# Replacements in a minibinder against a YaeQ family protein

The binder covers a surface of a bacterial YaeQ family protein made mostly of strands and loops, where hydrophobic side chains lie among polar and charged ones. All structures and binding changes described here are computed predictions, and none has been confirmed by measurement.

Target sequence: MALKATIFKADISITDMDRNYYNDHNLTIARHPSENDERMMLRIIAFIVNAHEHLQFTKGLSDDDVPDLWQKNFSDEIELWIELGQPSEQRIKKGCNQSQHMMIYAYADNSFEAWWKKEQNKLHTRKNLSVFTLPESLAGTLANAVQRSMQIQVTIQDGQMWLTIEGTEVTESVEIAIQKHM

Starting binder, 69 residues: MTLEEAAKLADEVIRVSEDKILFIFDDWFKARDVKDQLWRYYFKKGELKQVKIYIYMKDGKYVVEFERR

The predicted pose of the binder on its target:
């Protein structure tokens, strides 16, 4: 059923002046049959914001045992667990209990707003959880820039993130505004 | 990053023993950056086998634990 992943290449050059992190990443990304380009690009943004030598996309399977991305130490302990969208209470409990820190990234669409309104009071009891959104308008913008082989440049300075995807005709540079909810 | 520099960035510093120091942070990003820079400092000096550097959550705070061994 989920055996037909589409393979993408993303070569990402990161200039993060806020973290003094300057590195290139050559990624192979599997887009699952149940995943659209908006979600795949959200995974890539979450990777960039948290870029680290040990941060990994998982095998891209949406099952109960793995997040969308994680960072592990050499003892195989999960330092960072990253989920996308509006995960269930059970998934949030799992990620928070199994990692040192859990993050949720979503687009700030109507689905997120309804979920946040319902869940936010419960979620504030989680001491190791952060919730972030990108503007809803970026979902289409990022999806329209998807190519099988992407060349991505990122500059982060003073809390602002600018992204360029070479060879796209939609935009040469896009600001990725990220809002922290908790 | 040296231990002295890490101590200046931490929200709280607890010296557990002559060989063990805890650097306490409210913020995940700060804690992670300090842990990684300490690790790289000792790696570059060829002294990584003589130290343990961990990050973990305890009592609502992030702890970067340094231990010399």
């Amino acid at each position: 059923m989920a055996l037909k992943a589409t393979i993408f290449k993303a070569d990402i050059s990161i200039t993060d002046m806020d973290r003094n992190y300057y590195n290139d990443h050559n990624l192979t990304i599997a887009r699952h049959p149940s995943e659209n380009d908006e979600r795949m690009m959200l995974r890539i943004i979450a990777f960039i914001v948290n870029a680290h030598e040990h941060l990994q996309f998982t095998k891209g399977l949406s099952d109960d045992d793995v997040p969308d991305l994680w960072q592990k130490n050499f003892s195989d302990e999960i330092e960072l667990w990253i989920e996308l969208g509006q995960p269930s209470e059970q998934r949030i409990k799992k990620g928070c209990n199994q990692s040192q820190h859990m993050m949720i990234y979503a687009y700030a669409d109507n689905s997120f707003e309804a979920w946040w309104k319902k869940e936010q009071n419960k979620l504030h009891t989680r001491k190791n959880l952060s919730v972030f959104t990108l503007p809803e308008s970026l979902a289409g913008t990022l999806a329209n820039a998807v190519q099988r082989s992407m060349q991505i440049q990122v500059t982060i300075q003073d809390g602002q993130m600018w992204l360029t995807i070479e060879g796209t005709e939609v935009t040469e540079s896009v600001e990725i505004a990220i809002q922290k909810h908790m | 990053m040296t231990l002295e520099e890490a101590a200046k960035l931490a929200d709280e510093v607890i010296r557990v023993s002559e060989d063990k120091i805890l650097f306490i942070f409210d913020d995940w990003f700060k804690a992670r950056d300090v842990k990684d820079q300490l690790w790289r400092y000792y790696f570059k000096k060829g002294e990584l086998k003589q130290v343990k550097i961990y990050i973990y959550m305890k009592d609502g705070k992030y702890v970067v634990e340094f231990e010399r061994r």

The binder meets this surface with its second helix and its third and fourth strands. Each candidate is built from and compared with the incumbent, the best design so far.

Candidate 1. Which way does Arg32Tyr shift predicted affinity for the target? Result: Sharply downward. Arg32, on the binder's second helix, sits near the like charge of the target's Arg19, so removing it might seem helpful. The tyrosine variant has no reliable pose, however, and its contacts cannot explain the loss.

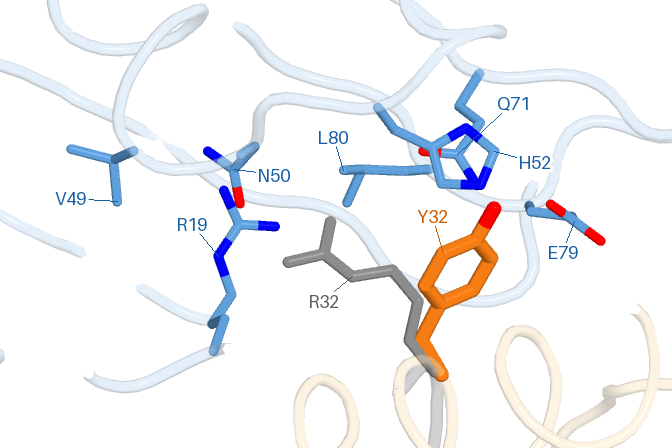
Arg32Tyr overlaid on the incumbent's pose near target Arg19, Asn50 and His52, with the old side chain gray, the new one orange and target residues blue. Each close-up shows one of several predicted models, with close polar atoms joined by dashes; a bond that most other predictions lack is treated as absent in the text.

Candidate 2. Could Gly60His give the binder a tighter hold? Result: Yes, a much tighter hold is predicted. The binder's loop glycine only grazes the target's Lys127, whereas histidine packs against it. A ring probably supplies surface for the lysine's long hydrocarbon stem to rest on. This candidate becomes the incumbent.

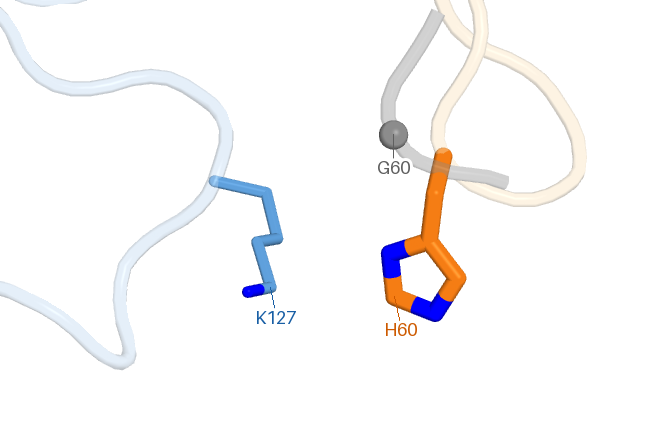
Gly60His beside target Lys127.

Candidate 3. Is the Met57Phe variant worth pursuing for binding? Result: Yes, it is predicted to bind far better. On the binder's third strand, methionine makes a backbone hydrogen bond to the target's Gln100 and lies against Lys127 and Asn128. Phenylalanine keeps all this and also packs on Gln100, suggesting that a broad ring fills the site more fully. The replacement is carried forward.

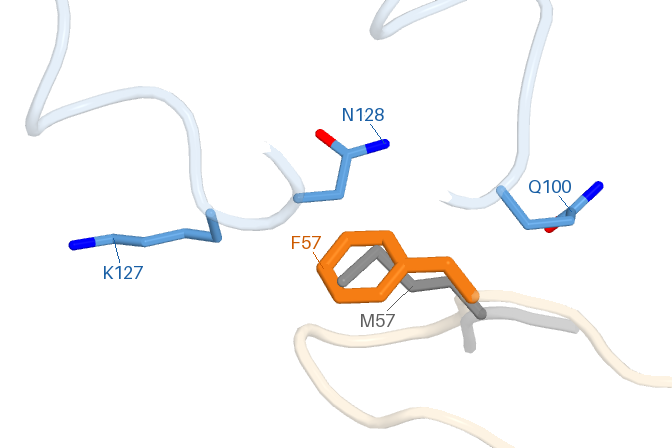
Met57Phe among target Gln100, Lys127 and Asn128.

Candidate 4. What's the verdict on Tyr54Asp? Result: Neutral, with predicted binding about unchanged. This third-strand tyrosine makes only glancing contact with the target's Asn73, so there is probably little to lose. Aspartate brings a negative charge near the target's Glu79 without an evident penalty. The incumbent stays.

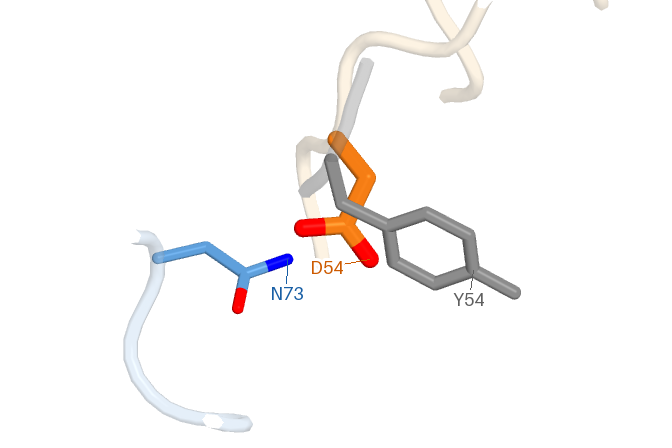
Tyr54Asp near target Asn73.

Candidate 5. In which direction do Asp33Gly, Phe57Lys and Tyr62Phe move affinity? Result: Downward, with a large predicted drop. In the incumbent, Asp33 brushes the target's Arg19, Phe57 rests on Gln100, Lys127 and Asn128, and Tyr62 hydrogen-bonds to His101. The variant yields no dependable pose. Glycine may loosen the helix and lysine may repel Lys127, but this candidate cannot separate the effects.

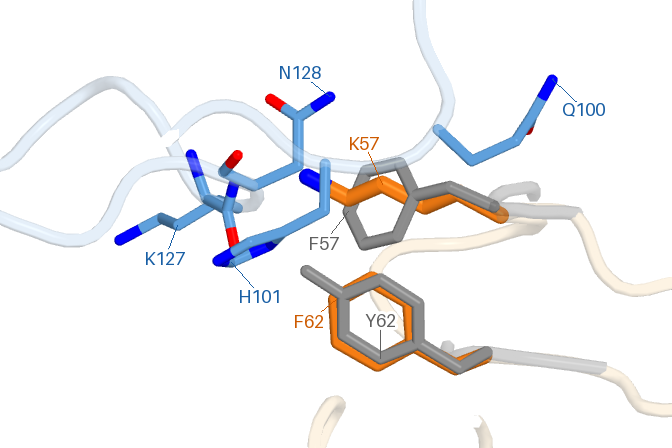
Phe57Lys and Tyr62Phe overlaid on the incumbent's pose beside target Gln100, His101, Lys127 and Asn128.

Candidate 6. Might Phe57Ser tighten the binder's hold? Result: No, the modelled hold is much looser. Serine keeps the backbone hydrogen bond to the target's Gln100 and adds another to that residue, but gives up the ring's packing on Gln100, Lys127 and Asn128. The salt bridge from binder Arg40 to target Glu53 also disappears. A small polar group seems a poor exchange for bulk here.

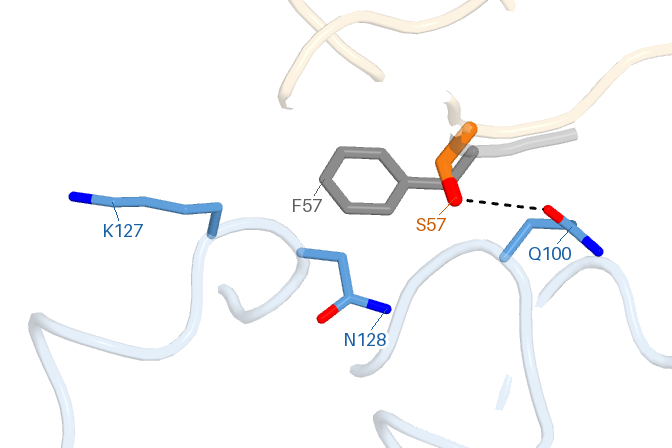
Phe57Ser with target Gln100, Lys127 and Asn128.

Candidate 7. Is Tyr62Phe alone worth pursuing? Result: No, it is expected to bind far worse. Tyr62, on the binder's fourth strand, hydrogen-bonds to the target's His101 and packs against His101 and Asn128. Phenylalanine keeps only the His101 packing. Since the two side chains differ by just a hydroxyl, that group appears important.

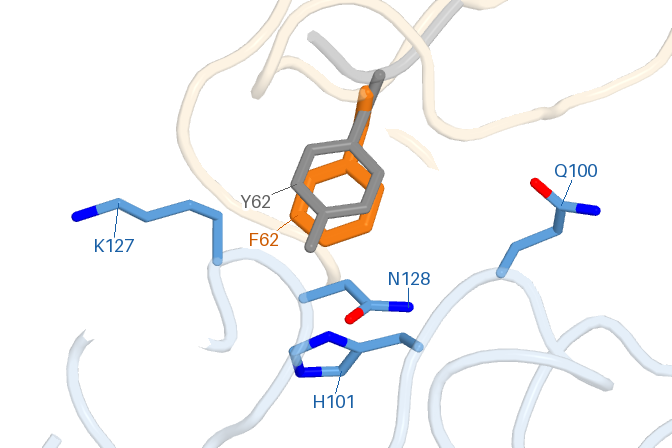
Tyr62Phe near target His101 and Asn128.

Candidate 8. What's the verdict on Lys35Phe, Arg40Ser and Ile55Phe together? Result: Strongly unfavourable for predicted binding. The replacements remove the binder's salt bridges from Lys35 to target Glu79 and from Arg40 to target Glu53, and enlarge Ile55, which rests on Glu79. Lost charge pairing is a plausible cause, but the pose is too uncertain to tell and no replacement is isolated.

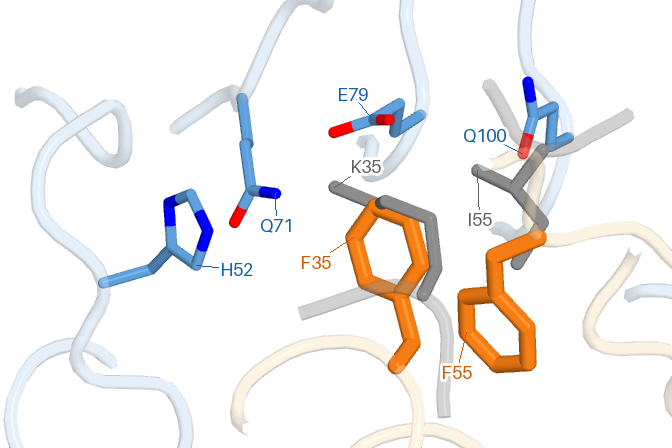
Lys35Phe and Ile55Phe near target His52, Gln71, Glu79 and Gln100.

Candidate 9. Which way does Phe29Ile shift affinity? Result: Steeply downward in the prediction. Phe29 reaches from the binder's second helix to the target's hydrophobic Met103 and Phe132. The shorter, branched isoleucine touches Arg19 instead. Binder Arg32 trades its hydrogen bond with target Asn50 for bonds to the backbone of Asn50 and Ala51, while binder Ile55 and Tyr56 lose packing. The ring probably helps seat the whole helix.

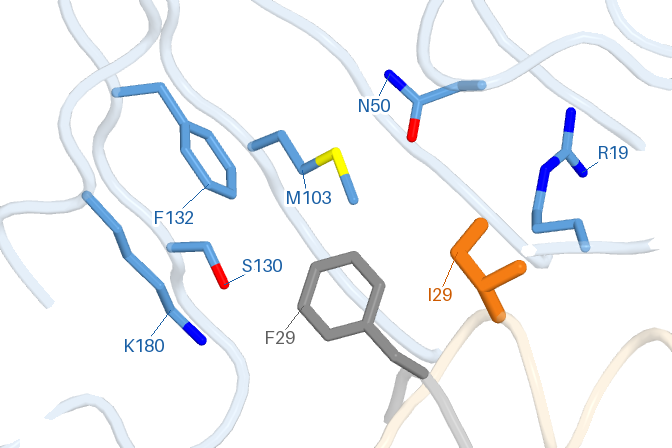
Phe29Ile with target Arg19, Met103 and Phe132.

Candidate 10. Could Arg32Phe strengthen the hold? Result: No, a far looser hold is computed. The incumbent's Arg32 hydrogen-bonds to the target's Asn50. Phenylalanine cannot do so and settles against His52 and Gln71. That packing and the relief from Arg19's like charge apparently fail to compensate.

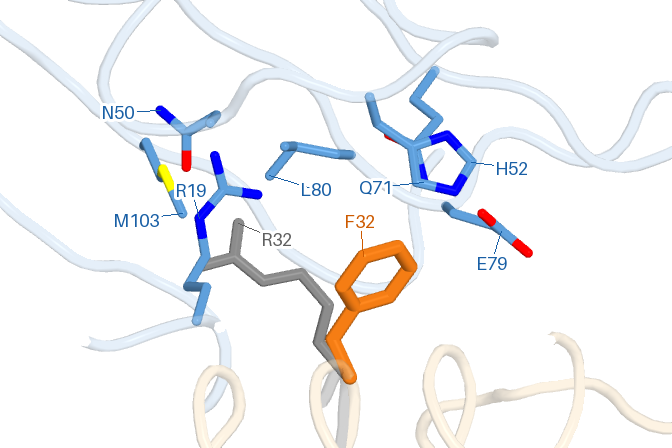
Arg32Phe among target Arg19, Asn50, His52 and Gln71.

Candidate 11. Is the variant with Trp39Phe, Tyr56His and His60Trp worth pursuing? Result: No, its predicted binding is much worse. The original binder residues pack on the target's Phe74, Gln100 and Lys127, respectively. Every replacement keeps a ring but changes its size or polarity. No convincing pose emerges, so the responsible change is unknown.

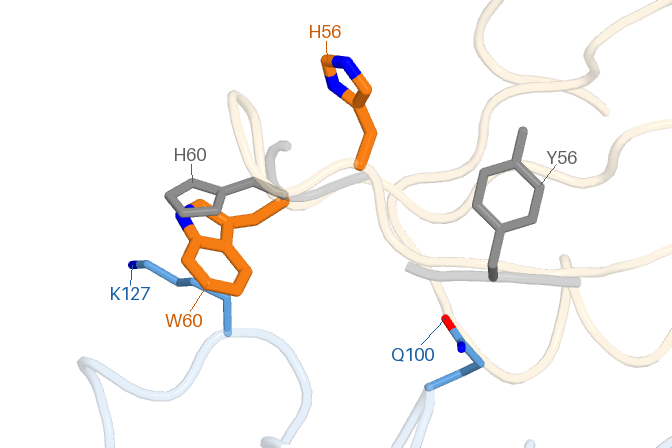
His60Trp and Tyr56His near target Lys127 and Gln100.

Candidate 12. What's the verdict on Leu9Lys, Leu22Glu and Tyr54Asp? Result: Favourable; predicted binding improves. Where tyrosine skimmed the target's Asn73, Asp54 now packs on it and hydrogen-bonds to it, despite the like charge of nearby Glu79. Binder Tyr56 gains packing and a hydrogen bond with target Glu77. Positions 9 and 22, on the binder's first helix and second strand, make no lasting target contact before or after. Tyr54Asp alone was neutral, so one or both may help indirectly, though the contacts do not show how. All three replacements enter the incumbent.

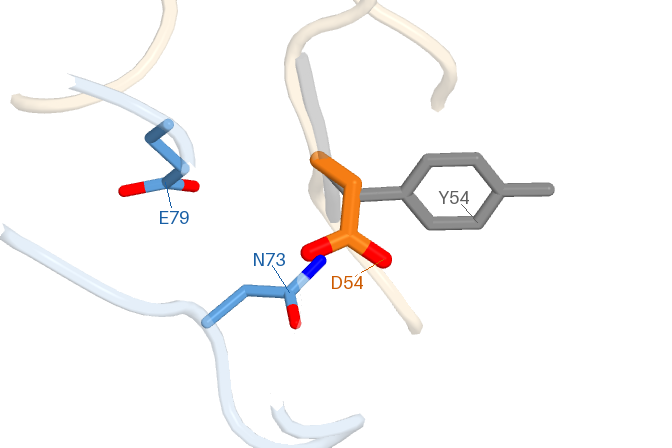
Tyr54Asp beside target Asn73 and Glu79.

Candidate 13. In which direction does Ile55Val move affinity? Result: Neither; it is likely unchanged in the model. Both branched side chains pack from the third strand onto the target's Glu79, so the extra carbon seems dispensable. Binder Trp28 and Trp39 pick up contacts with target Glu79 and Phe74, without a clear benefit. Ile55 stays.

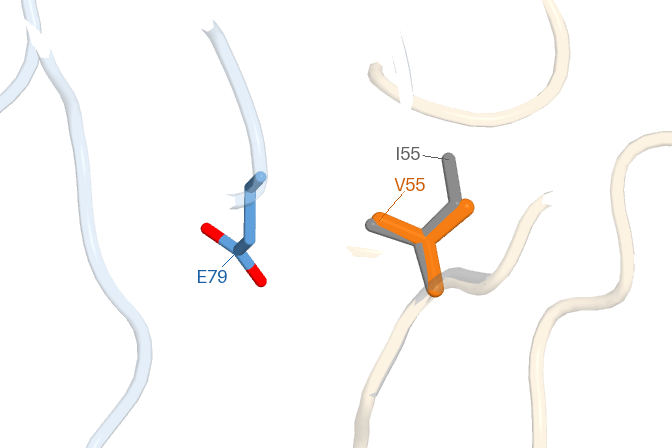
Ile55Val against target Glu79.

Candidate 14. Could Trp28Phe give a tighter hold? Result: No, the predicted hold stays similar. Tryptophan on the second helix lies against the target's Leu80 and His101. Phenylalanine keeps these contacts and also reaches Met103, so either ring seems adequate. The incumbent retains Trp28.

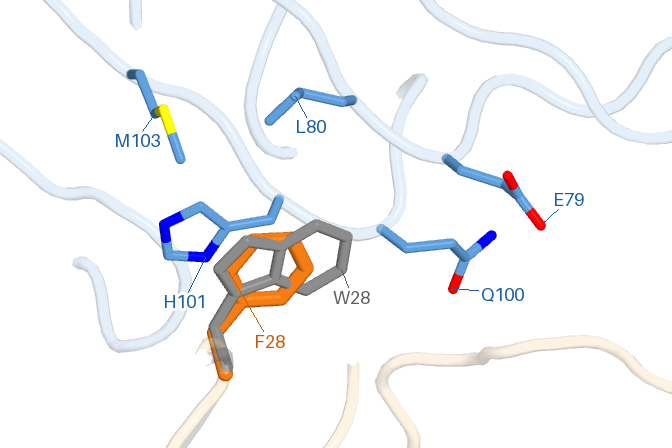
Trp28Phe with target Leu80, His101 and Met103.

Candidate 15. Is Arg32Tyr worth pursuing on the present incumbent? Result: No, it is modelled as binding far worse. Tyrosine packs on and hydrogen-bonds to the target's His52 and Gln71, and binder Trp39 gains contact with target Phe74, but the bond to Asn50 is gone. As with phenylalanine, new contacts do not seem to replace arginine's reach or charge.

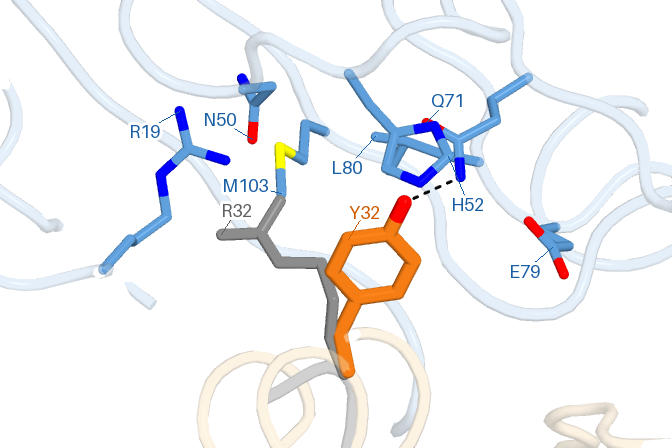
Arg32Tyr among target Arg19, Asn50, His52 and Gln71.

Candidate 16. What's the verdict on Arg40Tyr, Phe57Ser and Tyr62Leu? Result: Very unfavourable, with much weaker predicted binding. Arg40 by now only skirts the target's Arg19, Asn20 and Tyr21, and tyrosine finds no stable contact. Ser57 hydrogen-bonds to His101 and the Gln100 backbone but no longer packs on Gln100 or Lys127. Leu62 keeps only packing on His101. The binder shifts, separating its Phe29 from target Phe132 and breaking its hydrogen bonds to Asn50 and Asn73. Phe57Ser was already costly alone, but each replacement's share here is unknown.

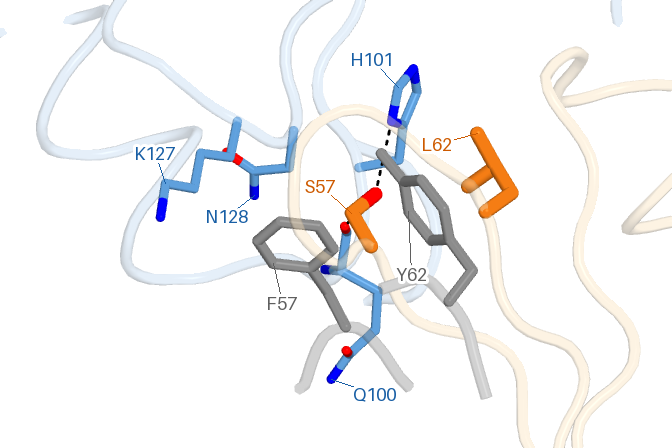
Phe57Ser and Tyr62Leu near target Gln100, His101, Lys127 and Asn128.

Candidate 17. Which way does Tyr62Gln shift affinity? Result: Downward, by a wide predicted margin. Glutamine can form hydrogen bonds but lacks the ring that lies against the target's His101 and Asn128. With no trustworthy pose to inspect, the need for both ring and hydroxyl remains an inference.

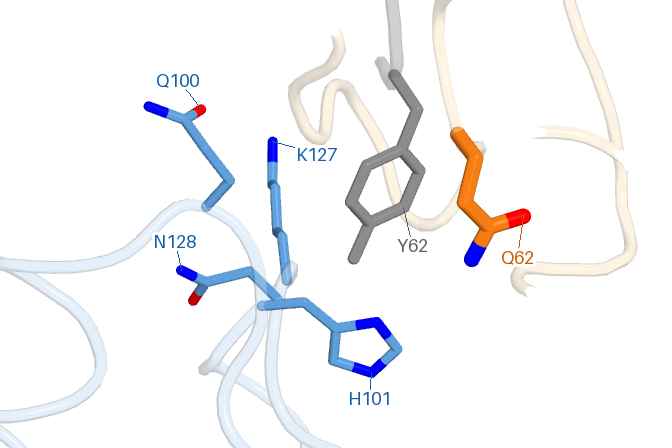
Tyr62Gln near target His101 and Asn128.

The best design is candidate 12, which carries Leu9Lys, Leu22Glu, Tyr54Asp, Met57Phe and Gly60His. It has a confidently modelled interface and is predicted to bind far better than the starting binder.

Final sequence: MTLEEAAKKADEVIRVSEDKIEFIFDDWFKARDVKDQLWRYYFKKGELKQVKIDIYFKDHKYVVEFERR

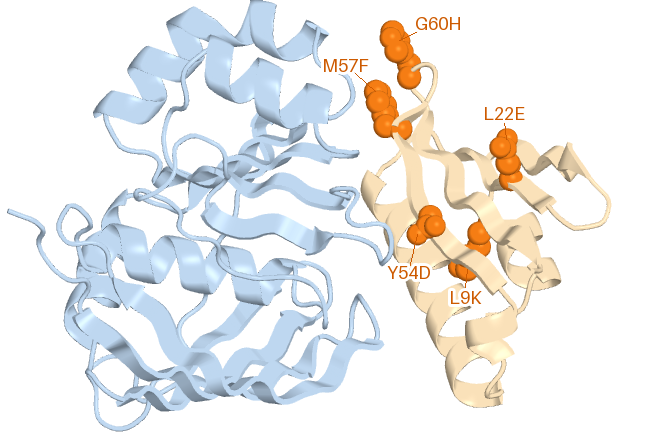
The whole final complex, with the target pale blue, the binder pale orange and side chains that differ from the start shown as orange spheres.

What does this target want from a binder? The predictions favour rings against its Gln100, His101, Lys127 and Asn128: phenylalanine at binder position 57, histidine at 60 and tyrosine, with its hydroxyl, at 62. On the helix, they favour Phe29 against target Met103 and Phe132, and Arg32 bonded to target Asn50 despite the nearby positive charge. Position 28 accepts tryptophan or phenylalanine, and 55 accepts isoleucine or valine.

Polar links complete the modelled interface, from binder Lys35, Asp36, Asp54 and Tyr56 to target Glu79, His52, Asn73 and Glu77, respectively. Their individual worth is unproven, and Asp54 is favoured only in company with Lys9 and Glu22. The predictions argue against serine at 57, isoleucine at 29, phenylalanine or tyrosine at 32, and phenylalanine or glutamine at 62.